# A minibinder on the strands of a transporter-associated domain

The binder covers a patch of strands and adjoining loops, part hydrophobic and part charged, on a transporter-associated domain-containing protein from a Gammaproteobacteria bacterium. Every structure and binding effect here is a prediction model's informed guess, not a measurement.

Target sequence: MDIMPQADGTFMLEGSMMIRDINRRIDWDLPTDGPKTLSGLILETAQSIPESNVGITIGPYRLETVLIKDNVVKMAKAERIELETDEEEEED

Starting binder, 85 residues: MIERYQVTIRVPTQSAEALEEVLRKKLPPEWIESIEIEVGEEESDVVVKLAIEEGEEAMKGAVRVASAFAYENGGHIAAIEELPQ

The two are predicted to dock like this:
Amino acid sequence: MDIMPQADGTFMLEGSMMIRDINRRIDWDLPTDGPKTLSGLILETAQSIPESNVGITIGPYRLETVLIKDNVVKMAKAERIELETDEEEEED
Amino acid sequence: MIERYQVTIRVPTQSAEALEEVLRKKLPPEWIESIEIEVGEEESDVVVKLAIEEGEEAMKGAVRVASAFAYENGGHIAAIEELPQ
């Protein structure tokens, strides 16, 4: 199973990768309390079987399918978006 | 049960021929139906068609080789498509 980093900081991932393996290898915190694979996570979050590629956002992570076949995500692109850190350091 | 896939890689035009050579060198030739370069002014699309019984394995292999090339030379995977039989 390969994690394929791209020059822009995104990753191309196989949908069959276990979420725990993704988290360990690239130091991410995708949820592990539901589906075990990236494909399952994307499809559960989308709440449908898409006929075309879809994107989802989970916390700071954007996941976009690149290839869906037989109701399974085969390839996806993943990116950690820097959620704005609230700098409302409002004194008092 | 031949499965067909198309992988499109967008790279700087000066790198397109090198990417084709790397793909032909690193992938089993029996996986490759064709590699065509759609030449653009600054960027070109390297369009790889793969046709073999283990088409998903071939597609993933092509993506791996192309991604490594693009990481070092510029470019990205622009599309992956299953083609009709």

Each mutant is made from, and compared with, the running best, initially the starting binder. Substituted residues always belong to the binder, and the residues they contact belong to the target.

## Helix 2 and the flanking strands

Problem: Lys60 in helix 2 touches target Met75 and salt-bridges Glu14, Ala66 has no steady contact, and His76 in strand 4 grazes Gln6. What is the expected binding outcome of Lys60Tyr, Ala66Val and His76Tyr?

Solution: Likely improved, and this becomes the running best. Tyr60 lies against Glu14 and Met75 and hydrogen-bonds to Lys74's backbone, Tyr76 meets Gln6 and Asp8, and Val66 stays clear. Elsewhere, binder Gly75 gains a backbone hydrogen bond with Ala7, while binder Tyr5 and Glu56 lose contacts. Broader aromatic packing may help, but no substitution is isolated.

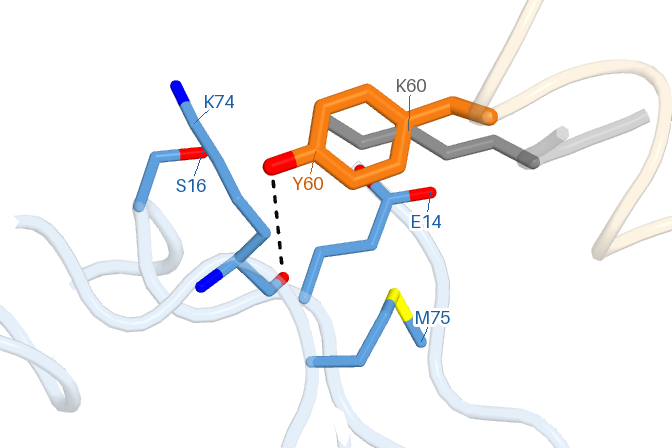
Lys60Tyr beside target Glu14, Lys74 and Met75, with the old side chain gray, the new one orange and target residues blue. Only one of the repeated predictions is pictured each time, with dashes for its possible hydrogen bonds; only those that persist from model to model count as bonds in the text.

Problem: Tyr5 in strand 1 rests on target Leu67, and Arg64 in helix 2 now touches Met4 and pairs with Glu14. Do Tyr5Glu and Arg64Phe enhance predicted binding?

Solution: No, it is greatly diminished, and the model cannot place the binder reliably. Losing both a hydrophobic contact and a salt bridge could explain this.

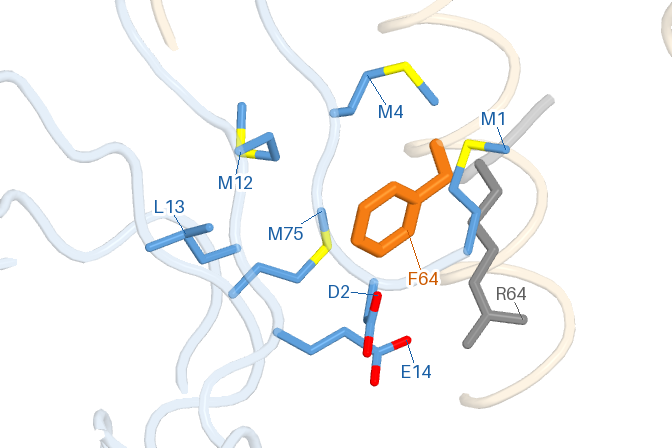
Arg64Phe near target Met4, Met12 and Glu14.

Problem: Lys26 in helix 1 and Val65 in helix 2 have no steady contacts, while Tyr76 covers target Gln6 and Asp8. Could you tell me whether Lys26Met, Val65Ala and Tyr76His improve predicted affinity?

Solution: No, it is steady, and the running best stays. Met26 and Ala65 remain off the target. His76 keeps both contacts, suggesting that either ring can serve.

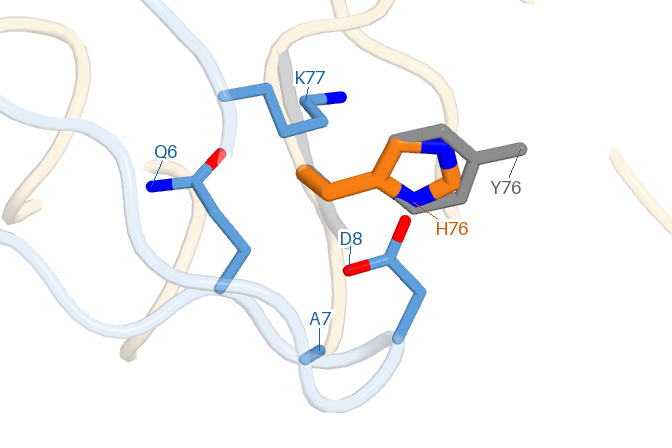
Tyr76His beside target Gln6 and Asp8.

Problem: Glu3 in strand 1 salt-bridges target Lys69, and Gly74, in a loop, brushes Ala7. In the model, do Glu3Tyr and Gly74Phe tighten or loosen the complex?

Solution: They loosen it. Tyr3 only skims Lys69, Phe74 adds no real packing, and binder Tyr60 loses its hydrogen bond. The missing charge pair probably contributes.

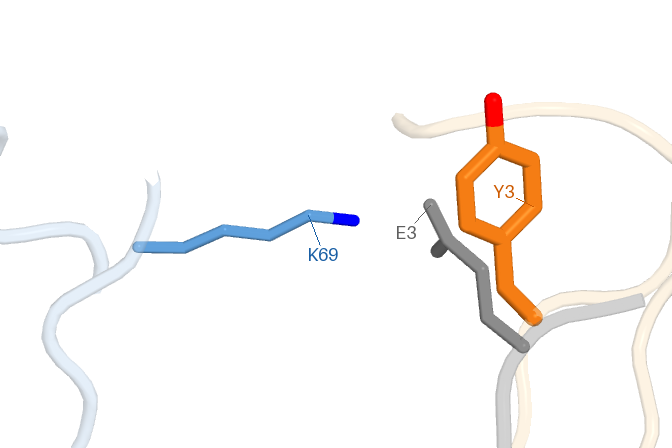
Glu3Tyr beside target Lys69.

Problem: Tyr5 touches target Leu67, and Tyr76 touches Gln6 and Asp8. Are Tyr5Leu and Tyr76Trp favourable for predicted binding?

Solution: No, unfavourable. Trp76 adds a contact with Ala7, but Leu5 no longer holds Leu67, perhaps because it lacks tyrosine's reach.

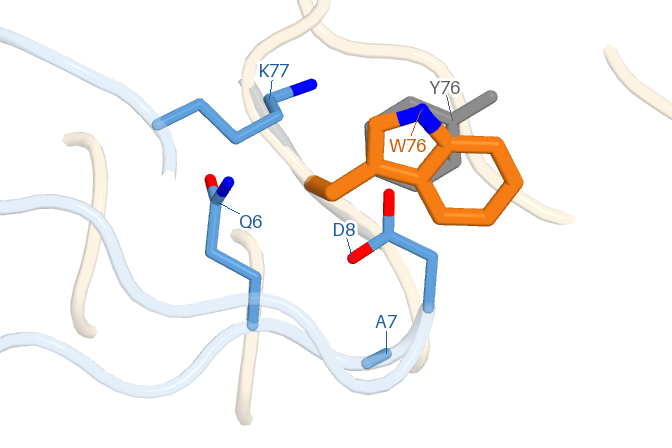
Tyr76Trp beside target Gln6, Ala7 and Asp8.

Problem: Arg64 pairs with target Glu14, and Glu82 in strand 4 with Lys69. If we make Arg64Asn and Glu82Arg, do we lose predicted affinity?

Solution: Yes, it falls sharply, with no dependable bound arrangement. Asparagine cannot form the salt bridge, and Arg82 would likely repel Lys69.

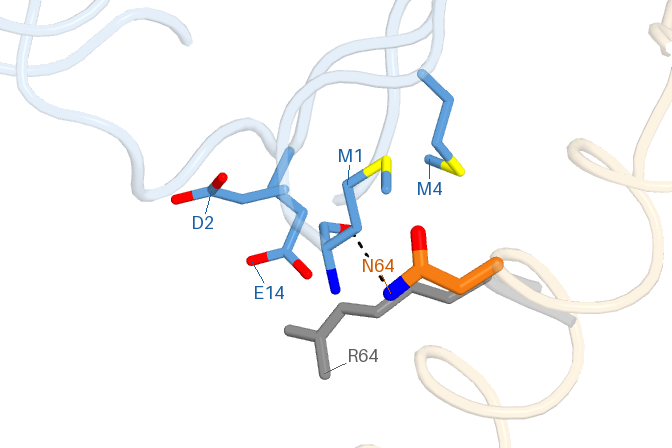
Arg64Asn near target Asp2, Met4 and Glu14.

## Strand 4 and its neighbours

Problem: Glu56 in helix 2 now has no steady contact. Ile77 in strand 4 sits on target Met12 and makes backbone hydrogen bonds with Gln6 and Lys77. What binding outcome is expected from Glu56Arg and Ile77Ala?

Solution: Likely severely impaired, and the binder's placement is uncertain. Alanine may leave Met12 uncovered, while Arg56 would bring positive charge near target Lys74.

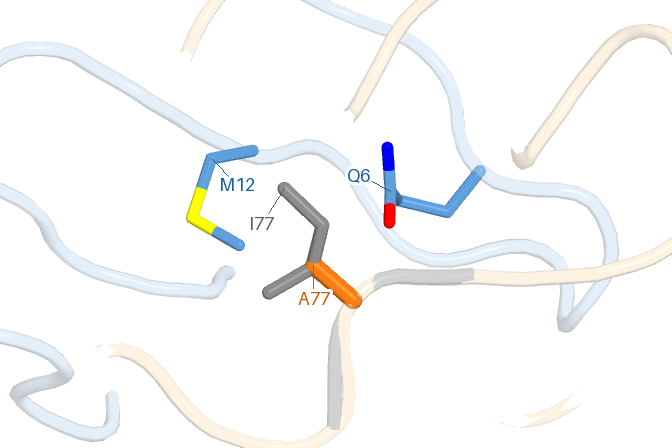
Ile77Ala with target Gln6 and Met12, overlaid on the running best's pose.

Problem: Ile77 covers target Met12, and adjacent Ala78 grazes target Lys77. Is modelled binding enhanced by Ile77Gln and Ala78Asp?

Solution: No, it is much diminished. Gln77 only brushes Met12 and Val66, without the backbone hydrogen bonds, and Asp78 finds no partner. Both mutants replacing Ile77 suggest that hydrophobic bulk matters here.

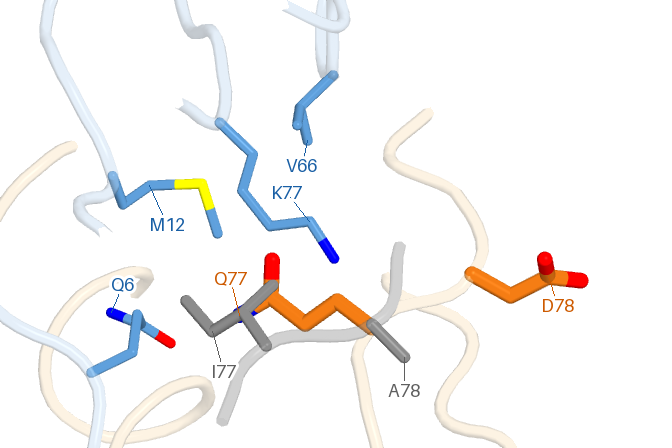
Ile77Gln and Ala78Asp near target Gln6, Met12, Val66 and Lys77.

## The surface around target Glu14, Leu67 and Met75

Problem: Tyr60 contacts target Glu14, Met75 and Lys74's backbone, and the loop residue Gly75 hydrogen-bonds to Ala7. Would you say Tyr60Pro and Gly75Ala improve predicted affinity?

Solution: No, it drops steeply. Pro60 loses every steady contact, and Ala75 merely grazes Ala7. Proline may distort the helix, and the loop may need glycine's flexibility.

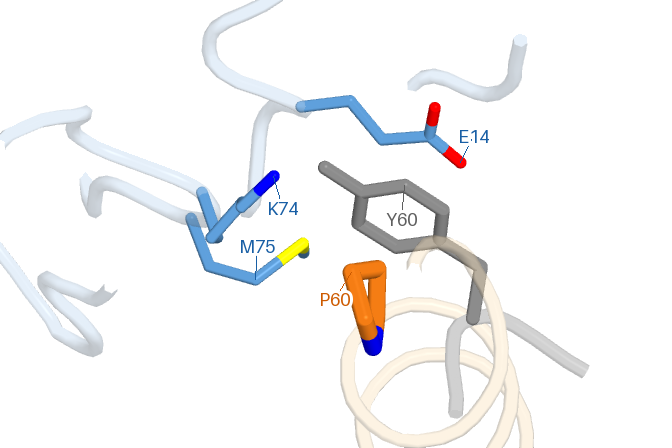
Tyr60Pro near target Glu14, Lys74 and Met75.

Problem: Val48 in strand 3 is off the interface, Tyr60 spans target Glu14 and Met75, and Tyr76 meets Gln6 and Asp8. Do Val48Ile, Tyr60Lys and Tyr76His tighten or loosen the modelled complex?

Solution: They loosen it greatly. Lys60 salt-bridges Glu14 but loses Met75 and the hydrogen bond, and binder Glu82 packs less against Lys69. Ile48 makes no contact and His76 keeps its own. Since His76 was tolerated earlier, losing Tyr60 is the likeliest cause.

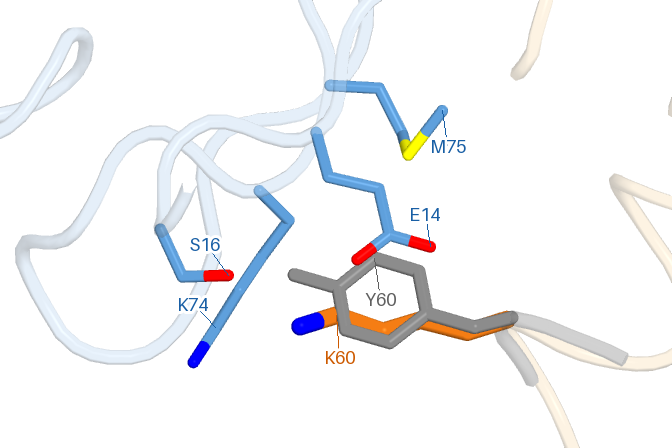
Tyr60Lys beside target Glu14, Lys74 and Met75.

Problem: Tyr60 lies against target Glu14 and Met75, and Ser67, also in helix 2, against Met4. Could you say whether Tyr60Glu and Ser67Leu favour predicted binding?

Solution: No, they are strongly unfavourable, leaving no trustworthy pose. Glu60 would face the like-charged Glu14, and leucine may crowd Met4.

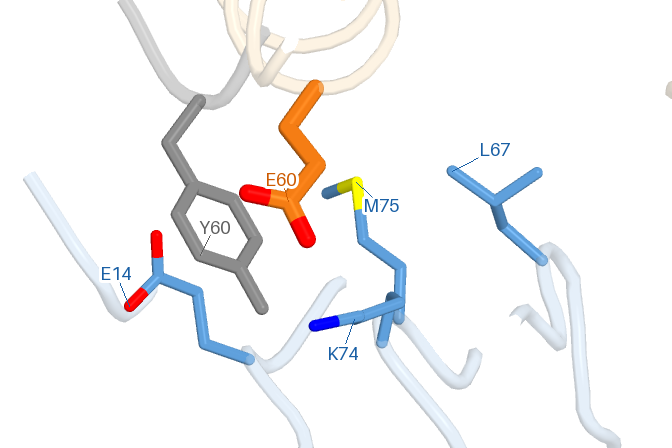
Tyr60Glu near target Glu14, Lys74 and Met75.

Problem: Met59 in helix 2 touches target Leu67 and Lys74, and Glu82 pairs with Lys69. Do Met59Glu and Glu82Arg cost predicted affinity?

Solution: Yes, it falls heavily, and the model settles on no clear docking. One substitution puts a charge against leucine and the other opposes lysine's charge, so either could be responsible.

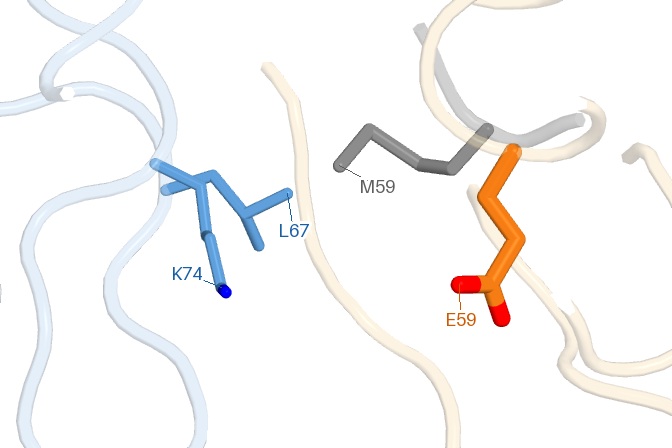
Met59Glu with target Leu67 and Lys74, overlaid on the running best's pose.

Problem: Tyr60 covers target Glu14 and Met75, Ile80 in strand 4 covers Val66 and Leu67, and Glu82 pairs with Lys69. What is expected of binding with Tyr60Thr, Ile80Trp and Glu82Val?

Solution: Likely badly impaired, with the binder's position unresolved. Threonine may be too short and tryptophan too bulky, and valine cannot form a salt bridge.

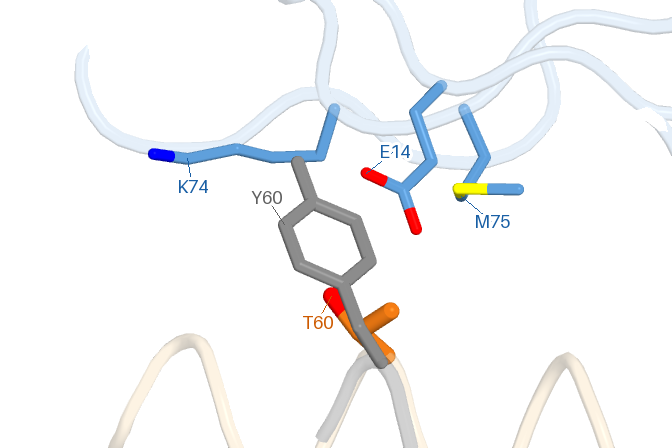
Tyr60Thr near target Glu14, Lys74 and Met75.

Problem: Tyr60 hydrogen-bonds to target Lys74's backbone, Val63 in helix 2 touches Met75, and Ile80 touches Val66 and Leu67. Do Tyr60Phe, Val63His and Ile80Leu enhance computed binding?

Solution: No, it is greatly diminished. All three keep their packing partners, but Phe60 lacks the hydroxyl for the hydrogen bond. That loss, or polar histidine against Met75, may matter, though the contacts hardly explain so large a fall.

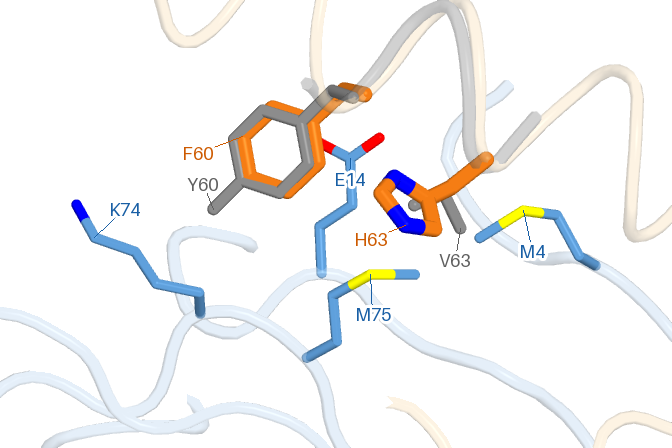
Tyr60Phe and Val63His near target Met4, Glu14, Lys74 and Met75.

## The rim of the patch

Problem: Tyr5 rests on target Leu67, and Arg64 contacts Met4 and Glu14. Can you tell me whether Tyr5Glu and Arg64Ile improve predicted affinity?

Solution: No, it plunges, and no reliable complex emerges. Isoleucine might suit Met4 but cannot pair with Glu14. Arg64 is never replaced alone, so Glu5 may share the blame.

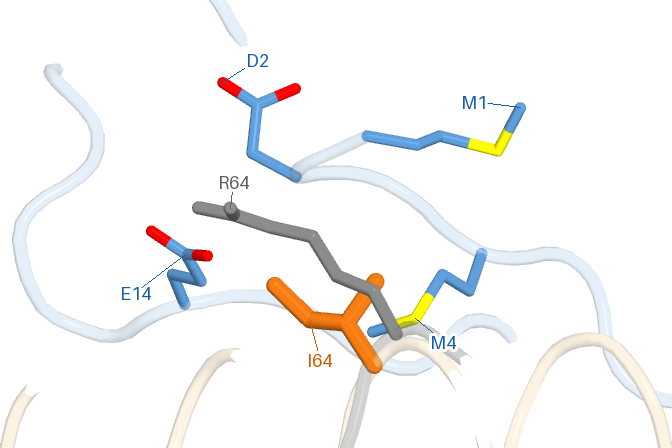
Arg64Ile near target Asp2, Met4 and Glu14.

Problem: Tyr5 touches target Leu67, Tyr71 in helix 2 covers Pro5, Gln6 and Ala7, and Ile80 meets Val66 and Leu67. In the model, do Tyr5Asp, Tyr71Thr and Ile80Met tighten or loosen the complex?

Solution: They loosen it considerably. Asp5 gains a salt bridge with Lys69 and Met80 also reaches Met75, but Thr71 only skims its partners. The binder also loses Met59's contact with Leu67 and the hydrogen bonds of Tyr60 and Gly75. The gains apparently cannot replace two aromatic rings.

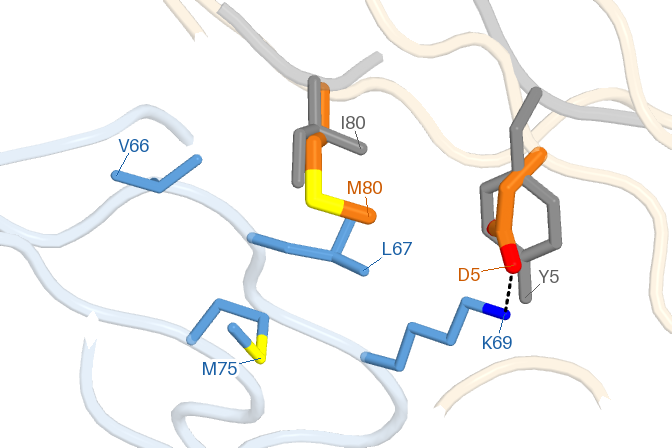
Ile80Met and Tyr5Asp near target Val66, Leu67, Lys69 and Met75.

Problem: Neither Glu53 in strand 3 nor Glu56 in helix 2 steadily contacts the target. Are Glu53Pro and Glu56Asp favourable for predicted binding?

Solution: Yes, favourable, and this becomes the running best. Asp56 leans on target Lys74 and forms a salt bridge with it, perhaps because the shorter side chain holds its charge in place. Pro53 touches nothing on the target but could help by stiffening the binder.

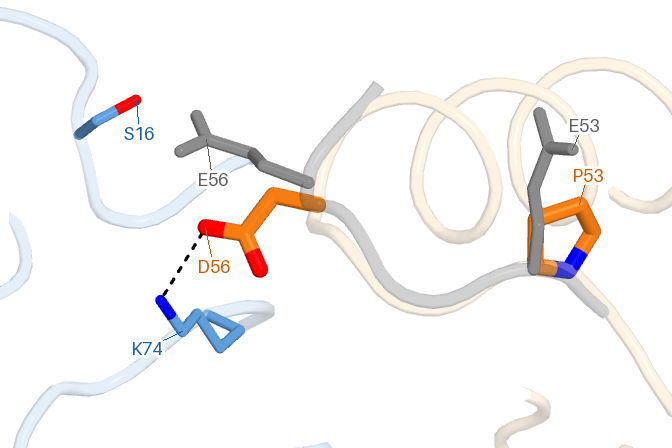
Glu56Asp and Glu53Pro, with target Ser16 and Lys74.

Problem: Asp56 pairs with target Lys74, Tyr60 covers Glu14 and Met75, and Tyr71 covers Pro5 through Ala7. If we make Asp56Asn, Tyr60Asp and Tyr71Val, do we lose predicted affinity?

Solution: Yes, a great deal, and the bound pose becomes doubtful. The mutant removes a charge partner and two rings and puts an acid near Glu14, all plausible causes.

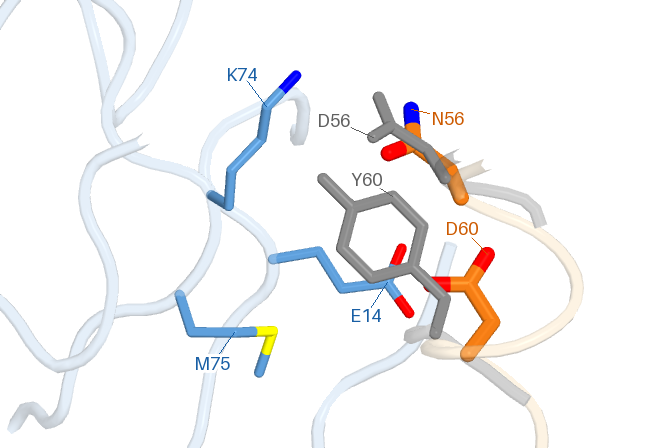
Tyr60Asp and Asp56Asn with target Glu14, Lys74 and Met75, overlaid on the running best's pose.

## What the target wants from a binder

The overall best carries Glu53Pro, Glu56Asp, Lys60Tyr, Ala66Val and His76Tyr. It has a confidently modelled interface and is predicted to bind better than the start.

Final binder: MIERYQVTIRVPTQSAEALEEVLRKKLPPEWIESIEIEVGEEESDVVVKLAIPEGDEAMYGAVRVVSAFAYENGGYIAAIEELPQ

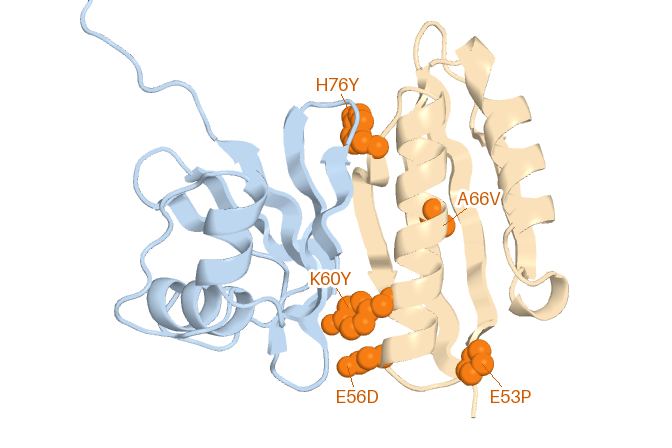
The whole final complex, with the target pale blue, the binder pale orange and side chains that differ from the start as orange spheres.

Every mutant combines substitutions, so single-position preferences are inferences. The predictions favour a hydrophobic centre, with binder Met59, Val63, Ile77 and Ile80 over target Met12, Val66, Leu67 and Met75. They favour tyrosine at binder position 60, where it both packs and hydrogen-bonds, at 5 against target Leu67, and at 71 along target Pro5 through Ala7. At binder position 76, tyrosine or histidine appears to serve.

Around this centre, they favour complementary charges: binder Glu3 and Glu82 for target Lys69, binder Asp56 for target Lys74, and binder Arg64 for target Glu14. They disfavour like charges facing those target residues, polar or ill-sized replacements in the centre, and enlarging the binder's Ser67 or Gly75.